The target was the ribonuclease P protein component from sulfur-oxidizing symbionts: MIIKPFRRTQRLLTAADYQRVFKKPLRSVDSSFMVLARKNSGGCARLGLAIAKKQLKRAVDRNRVKRVIRESFRQQAELLQGYDFVVLARRDTQQHNNDKLTASLERHWRKLTQPASNQPDKTNTDHQRS

The starting binder was a nanobody: EVQLVESGGGLVQPGGSLTLSCAASGFIDDILIMAWYRQAPGKKRELVAGILSDGNTFYMDSVKGRFTISRDNAKNSVYLQMNSLRAEDTAVYYCATLSALYGSVQTITEEDYLWGQGTLVTVSS

This is the structural model for those sequences.
Amino acid sequence: MIIKPFRRTQRLLTAADYQRVFKKPLRSVDSSFMVLARKNSGGCARLGLAIAKKQLKRAVDRNRVKRVIRESFRQQAELLQGYDFVVLARRDTQQHNNDKLTASLERHWRKLTQPASNQPDKTNTDHQRS
Amino acid sequence: EVQLVESGGGLVQPGGSLTLSCAASGFIDDILIMAWYRQAPGKKRELVAGILSDGNTFYMDSVKGRFTISRDNAKNSVYLQMNSLRAEDTAVYYCATLSALYGSVQTITEEDYLWGQGTLVTVSS
């Protein structure tokens, strides 16, 4: 039995990777995050972050949120295979503790990787907080 | 609602420069992604450059090194500096942002973007 550790944290730093994700992404949004995803060529999952000073003014807060995202991504490595992700922090992230942020990310990961997630919005536009 | 207004288009000779501006007004608290698209006559609209809320940028290959996207959060504005312009850069340039509406997962289409009205750039002798 040989289990190789996977390097699960990768950044979407090349223009081609960003172009591909932003051209036609899947999108999942809650009060903490907007998460964009795009199928890749079947390789390991890759991750890009956008955690800005405008949303999170203190560097310690930005570093905390980055760490939570990277750890959640790493723990879900097998679920996330075959996808590239960009996680953008929204203003309300600083109001949530690590457990709430982790729960939010796990929900996003599952929704974005379900087979039906490639379907258009079937019923209505969800444009309000409820 | 958010409104986007582009400006700065015009006629320029090959090798010349232009700066496009896009000002956002209305509800802007959570604009996380701003982008420039262009549409040449008879062609589909294509992504030119984008900028994330943290300042990370990306460009289509044909404009890399010639175009620079930047953002002024205090003015809620995005700029596209276009240098070394070529005839093939002739197009209507649109500013766009991706909506951050809450909701279920969905494939993003052009209808999920908020678009400006466009500004024409013509590169010719």

The site centred on target strands carrying P25–V29, M34, L36 and L88, flanked by helical Y18 and F22 and basic R90 and R91. Residues belong to the binder unless marked as the target's, and numbering is sequential along each chain. All structures and substitution effects were computed, not measured.

## Variant 1: I33L

I33 in CDR1 packed against target F22 and L88. The predicted call on I33L was worse binding than the starting design. Leucine kept target F22 but lost L88, suggesting that side-chain shape mattered here.

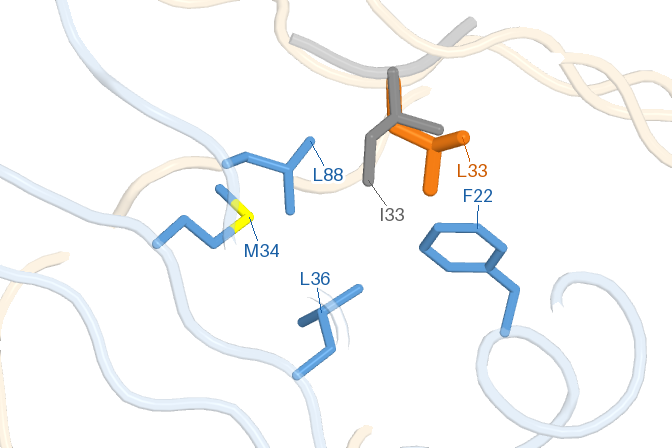
I33L near target F22 and L88, with the old side chain gray, the new one orange and target residues blue. The close-ups each come from a single predicted structure, whose polar contacts are dashed; the description keeps to bonds found in a majority of the models.

## Variant 2: S53N/Y102E

S53 in CDR2 grazed the target, while Y102 in CDR3 lay against target D30, S31, R90 and R129. Predicted binding with S53N/Y102E improved, making this the current lead. N53 contacted target A52 and hydrogen-bonded to target Q55. E102 formed a salt bridge with target R90 and a hydrogen bond to the target S31 backbone. Either substitution could explain the gain.

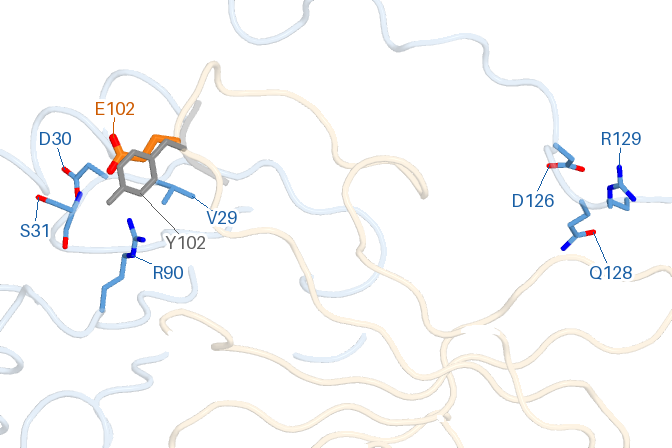
Y102E near target D30, S31 and R90.

## Variant 3: D30Y/L32E/I33Q

In CDR1, D30 paired with target R90, L32 contacted target M34, Q55 and L88, and I33 met target F22 and L88. Introducing D30Y/L32E/I33Q gave far looser predicted binding than the current lead. E32 took over the salt bridge but left target M34, and D29 lost target R91. Placing polar groups on a hydrophobic patch probably contributed.

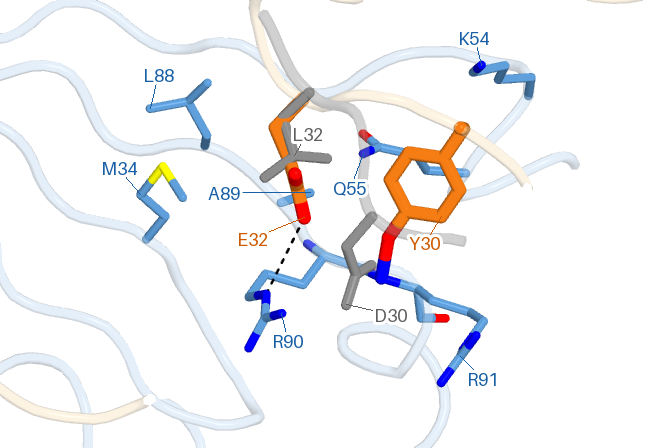
L32E and D30Y near target M34, L88, R90 and R91.

## Variant 4: L32F/I33V/N56S

L32 and I33 covered that same patch, while N56 in CDR2 brushed target Y18 and L49. With L32F/I33V/N56S, modelled binding came out far weaker than for the current lead. F32 exchanged target Q55 for R90, V33 lost target L88, and S56 made no stable contact. The resized CDR1 pair may have fitted poorly despite remaining hydrophobic.

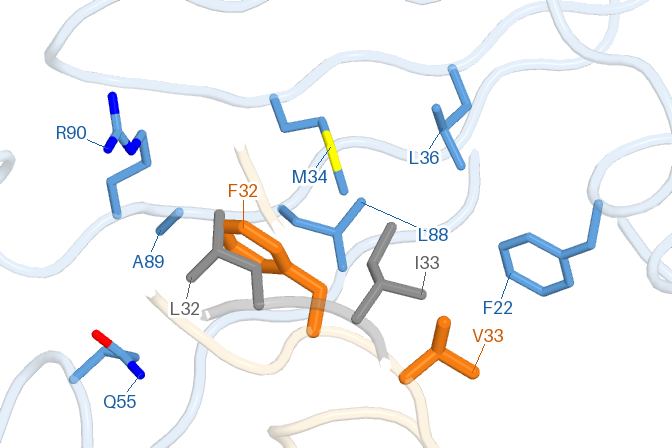
L32F and I33V near target F22, M34 and L88.

## Variant 5: A100P

A100 in CDR3 lightly touched target V29, M34 and R90. The A100P variant's predicted affinity appeared higher, and it became the current lead. Proline also made only light contacts, while the I31 backbone gained a hydrogen bond to target Q55. Proline restricts backbone motion and may have steadied the loop.

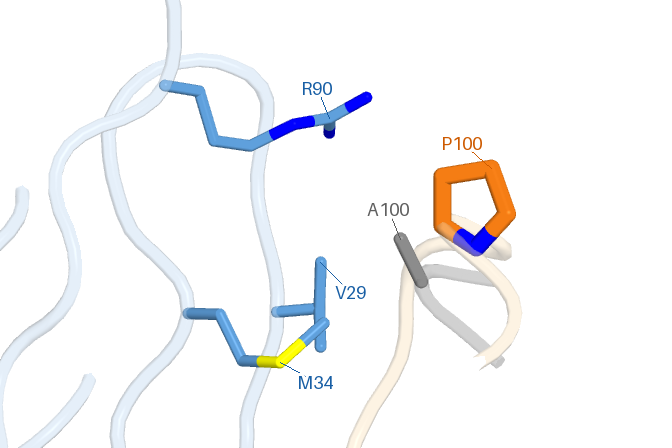
A100P near target V29, M34 and R90.

## Variant 6: E102A/V105L

In CDR3, E102 rested on target D30, and V105 shared a backbone hydrogen bond with target R27. The predicted call on E102A/V105L was far worse binding. A102 retained little contact, and L105 packed against target K111 and L112 without the backbone bond. Losing either that bond or an acid near target R90 could have been costly.

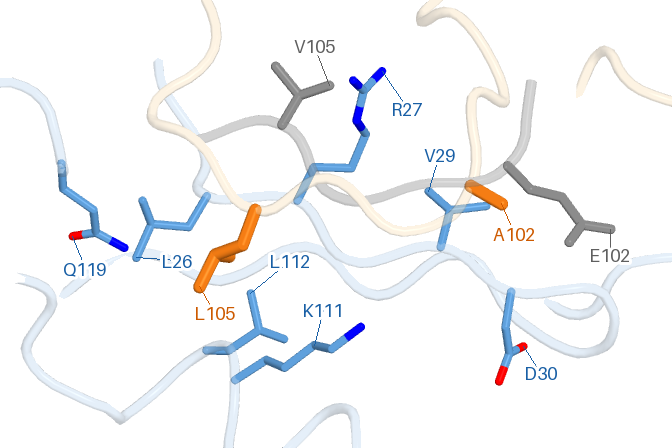
V105L and E102A near target R27, D30, K111 and L112.

## Variant 7: S104R

S104 in CDR3 hydrogen-bonded to target S28. Predicted binding with S104R roughly held, and the current lead was retained. R104 only skimmed target R27, while D112 gained a salt bridge to that arginine, perhaps offsetting the lost bond.

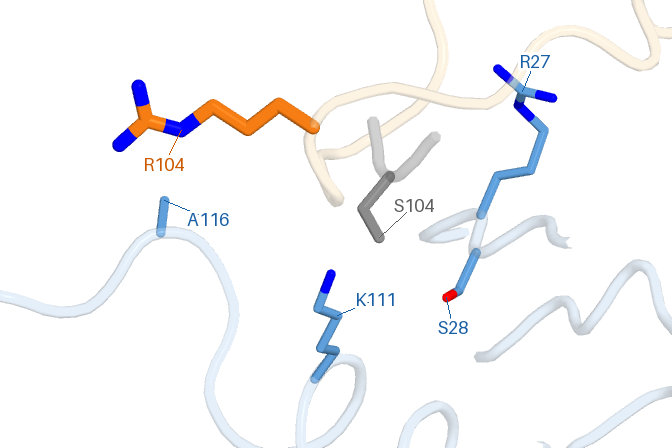
S104R near target R27 and S28.

## Variant 8: D54K

D54 in CDR2 sat against target A50. Introducing D54K produced much looser modelled binding. The lysine contacted target A50 and A52 but lay close to target K66, making charge repulsion a likely cause. Two hydrogen bonds from the CDR1 backbone also disappeared.

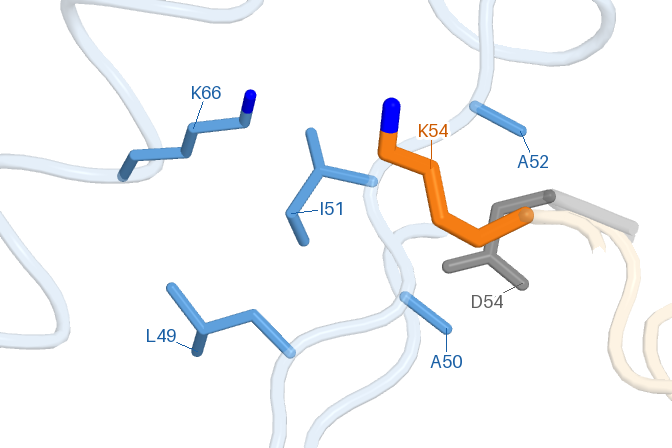
D54K near target A50, A52 and K66.

## Variant 9: S99E/G103E

In CDR3, the S99 backbone hydrogen-bonded to target R27, and G103 paired with the backbone of target V29. With S99E/G103E, predicted binding came out weaker than for the current lead. E99 kept its bond, whereas E103 traded backbone pairing for a salt bridge to target R27, apparently an insufficient replacement.

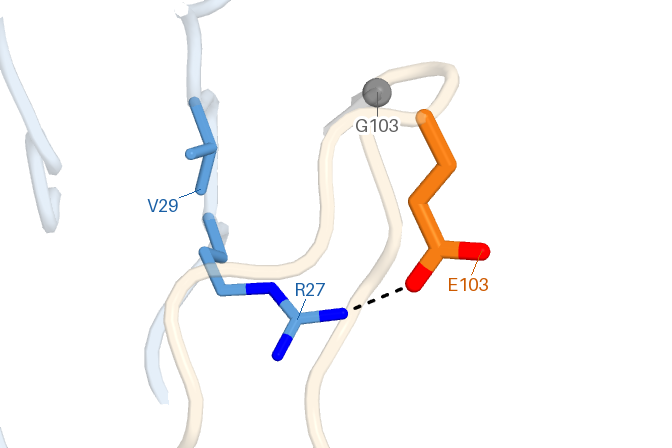
G103E near target R27 and V29.

## Variant 10: N56F/Q106V

N56 made marginal contact with target Y18 and L49, as did CDR3 residue Q106 with target P25–R27 and P115. The N56F/Q106V variant's computed affinity seemed lower than the current lead's. F56 packed against target A15 and Y18, and V106 paired with the target R27 backbone. However, I28 and I31 lost backbone hydrogen bonds to target K54 and Q55, possibly outweighing those gains.

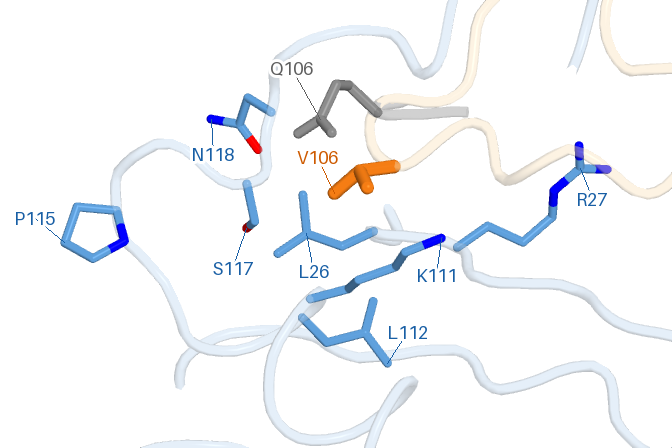
Q106V near target L26, R27 and P115.

## Variant 11: L32N/L101R/S104R

L32 contacted target M34, Q55 and L88, while the L101 backbone and S104 hydrogen-bonded to target R27 and S28, respectively. The predicted call on L32N/L101R/S104R was far worse binding. N32 bonded to the target A89 backbone but lost target M34 and Q55, and R101 kept its bond. S104R alone had been about neutral, so lost hydrophobic packing at position 32 or accumulated positive charge seemed likelier causes.

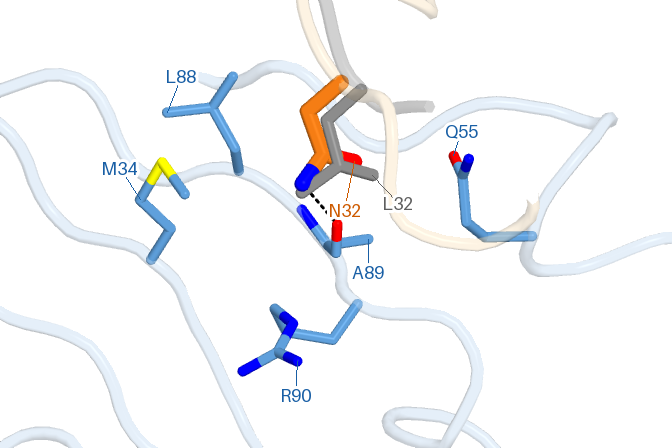
L32N near target M34, Q55, L88 and A89.

## Variant 12: D54F/T107W

D54 touched target A50, and T107 in CDR3 touched target K24. Predicted binding with D54F/T107W worsened sharply. The binder could not be placed reliably, so contacts offered no explanation.

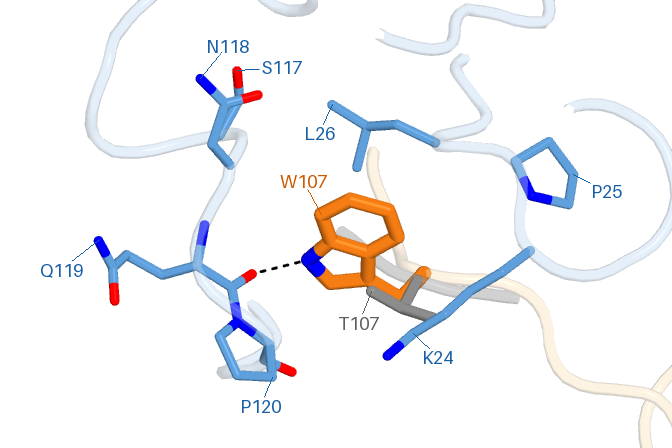
T107W near target K24, P25 and L26.

## Variant 13: N56T/Y59H/V105D

In CDR2, N56 grazed target Y18 and L49, and Y59 grazed target Q19; V105 paired with the target R27 backbone. Introducing N56T/Y59H/V105D led to far looser predicted binding. T56 and H59 stayed peripheral, while D105 formed a salt bridge with target K111 but lost its pairing. That loss may have contributed, along with lost CDR1 hydrogen bonds and the separation of L98 from target M34.

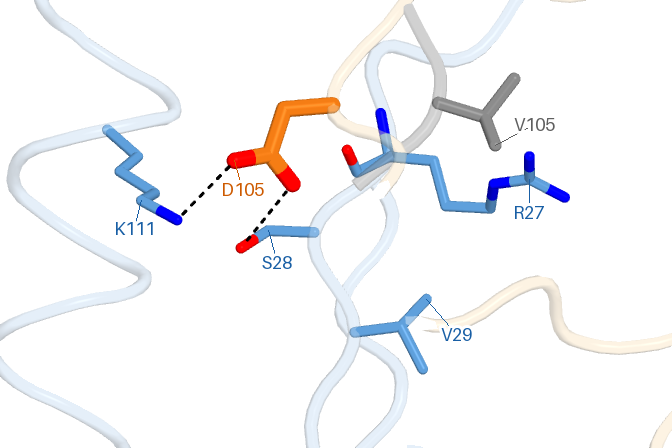
V105D near target R27 and K111.

## Variant 14: G103E

G103 shared a backbone hydrogen bond with target V29. With G103E alone, modelled binding came out far weaker than for the current lead. Glutamate packed against target V29 but lost the bond, as in variant 9. Glycine probably allowed a backbone geometry that glutamate disfavored.

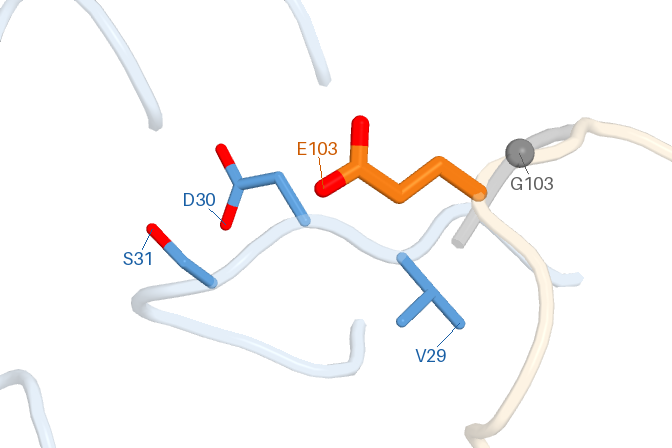
G103E near target V29, D30 and S31.

## Variant 15: S99Q/Q106G/I108V

In CDR3, the S99 backbone bonded to target R27, and Q106 made only glancing contacts. I108 paired with the target P25 backbone and packed against target P25 and R27. The S99Q/Q106G/I108V variant's predicted affinity appeared higher, making it the current lead. Q99 and V108 preserved their predecessors' contacts, and G106 paired with the target R27 backbone. I33 also gained target M34 and L88. Better overall seating may explain the gain, since V106 had made the same backbone bond in a variant predicted to be weaker. No single substitution could be credited.

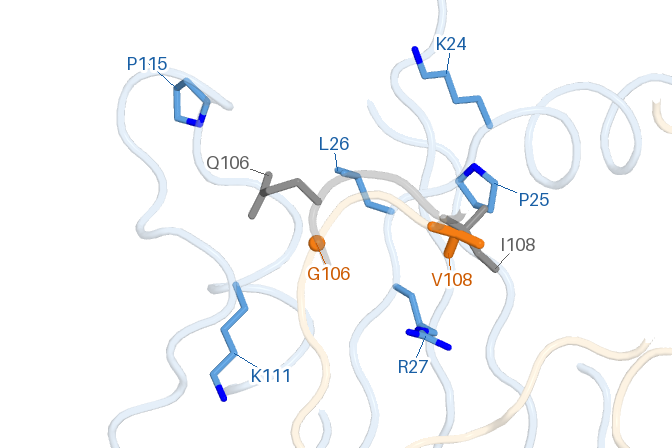
I108V and Q106G near target P25, L26 and R27.

## Final design and target preferences

The best design carried S53N/S99Q/A100P/Y102E/Q106G/I108V and was predicted to bind far better than the starting nanobody, with a confidently modelled interface.

Final sequence: EVQLVESGGGLVQPGGSLTLSCAASGFIDDILIMAWYRQAPGKKRELVAGILNDGNTFYMDSVKGRFTISRDNAKNSVYLQMNSLRAEDTAVYYCATLQPLEGSVGTVTEEDYLWGQGTLVTVSS

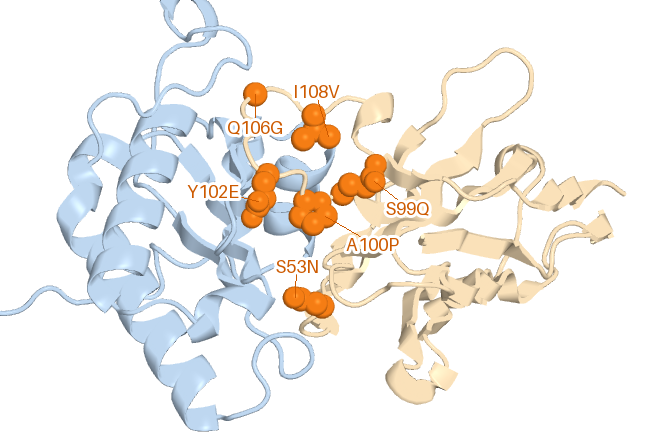
The final complex, with the target pale blue, the binder pale orange and substituted side chains as orange spheres.

The predictions favored a hydrophobic centre, with aliphatic L32, I33 and L98 covering target F22, M34, L36 and L88, and with L52 and F58 against target Y18 and F22. Around it, they favored acidic side chains: D30 and E102 for target R90, D29 for target R91, and D112 for target R27 and K122. N53 supplied a polar partner for target Q55. In CDR3, the preferred design combined proline at 100 with backbone pairing from G103, S104, G106 and V108 to target P25–V29.

The predictions disfavored lysine at 54 near target K66, as well as variants that reshaped positions 32 and 33 or made them polar. Extra acid did not help everywhere: variants that gained a salt bridge at 103 or 105 while losing backbone pairing were predicted to bind more weakly.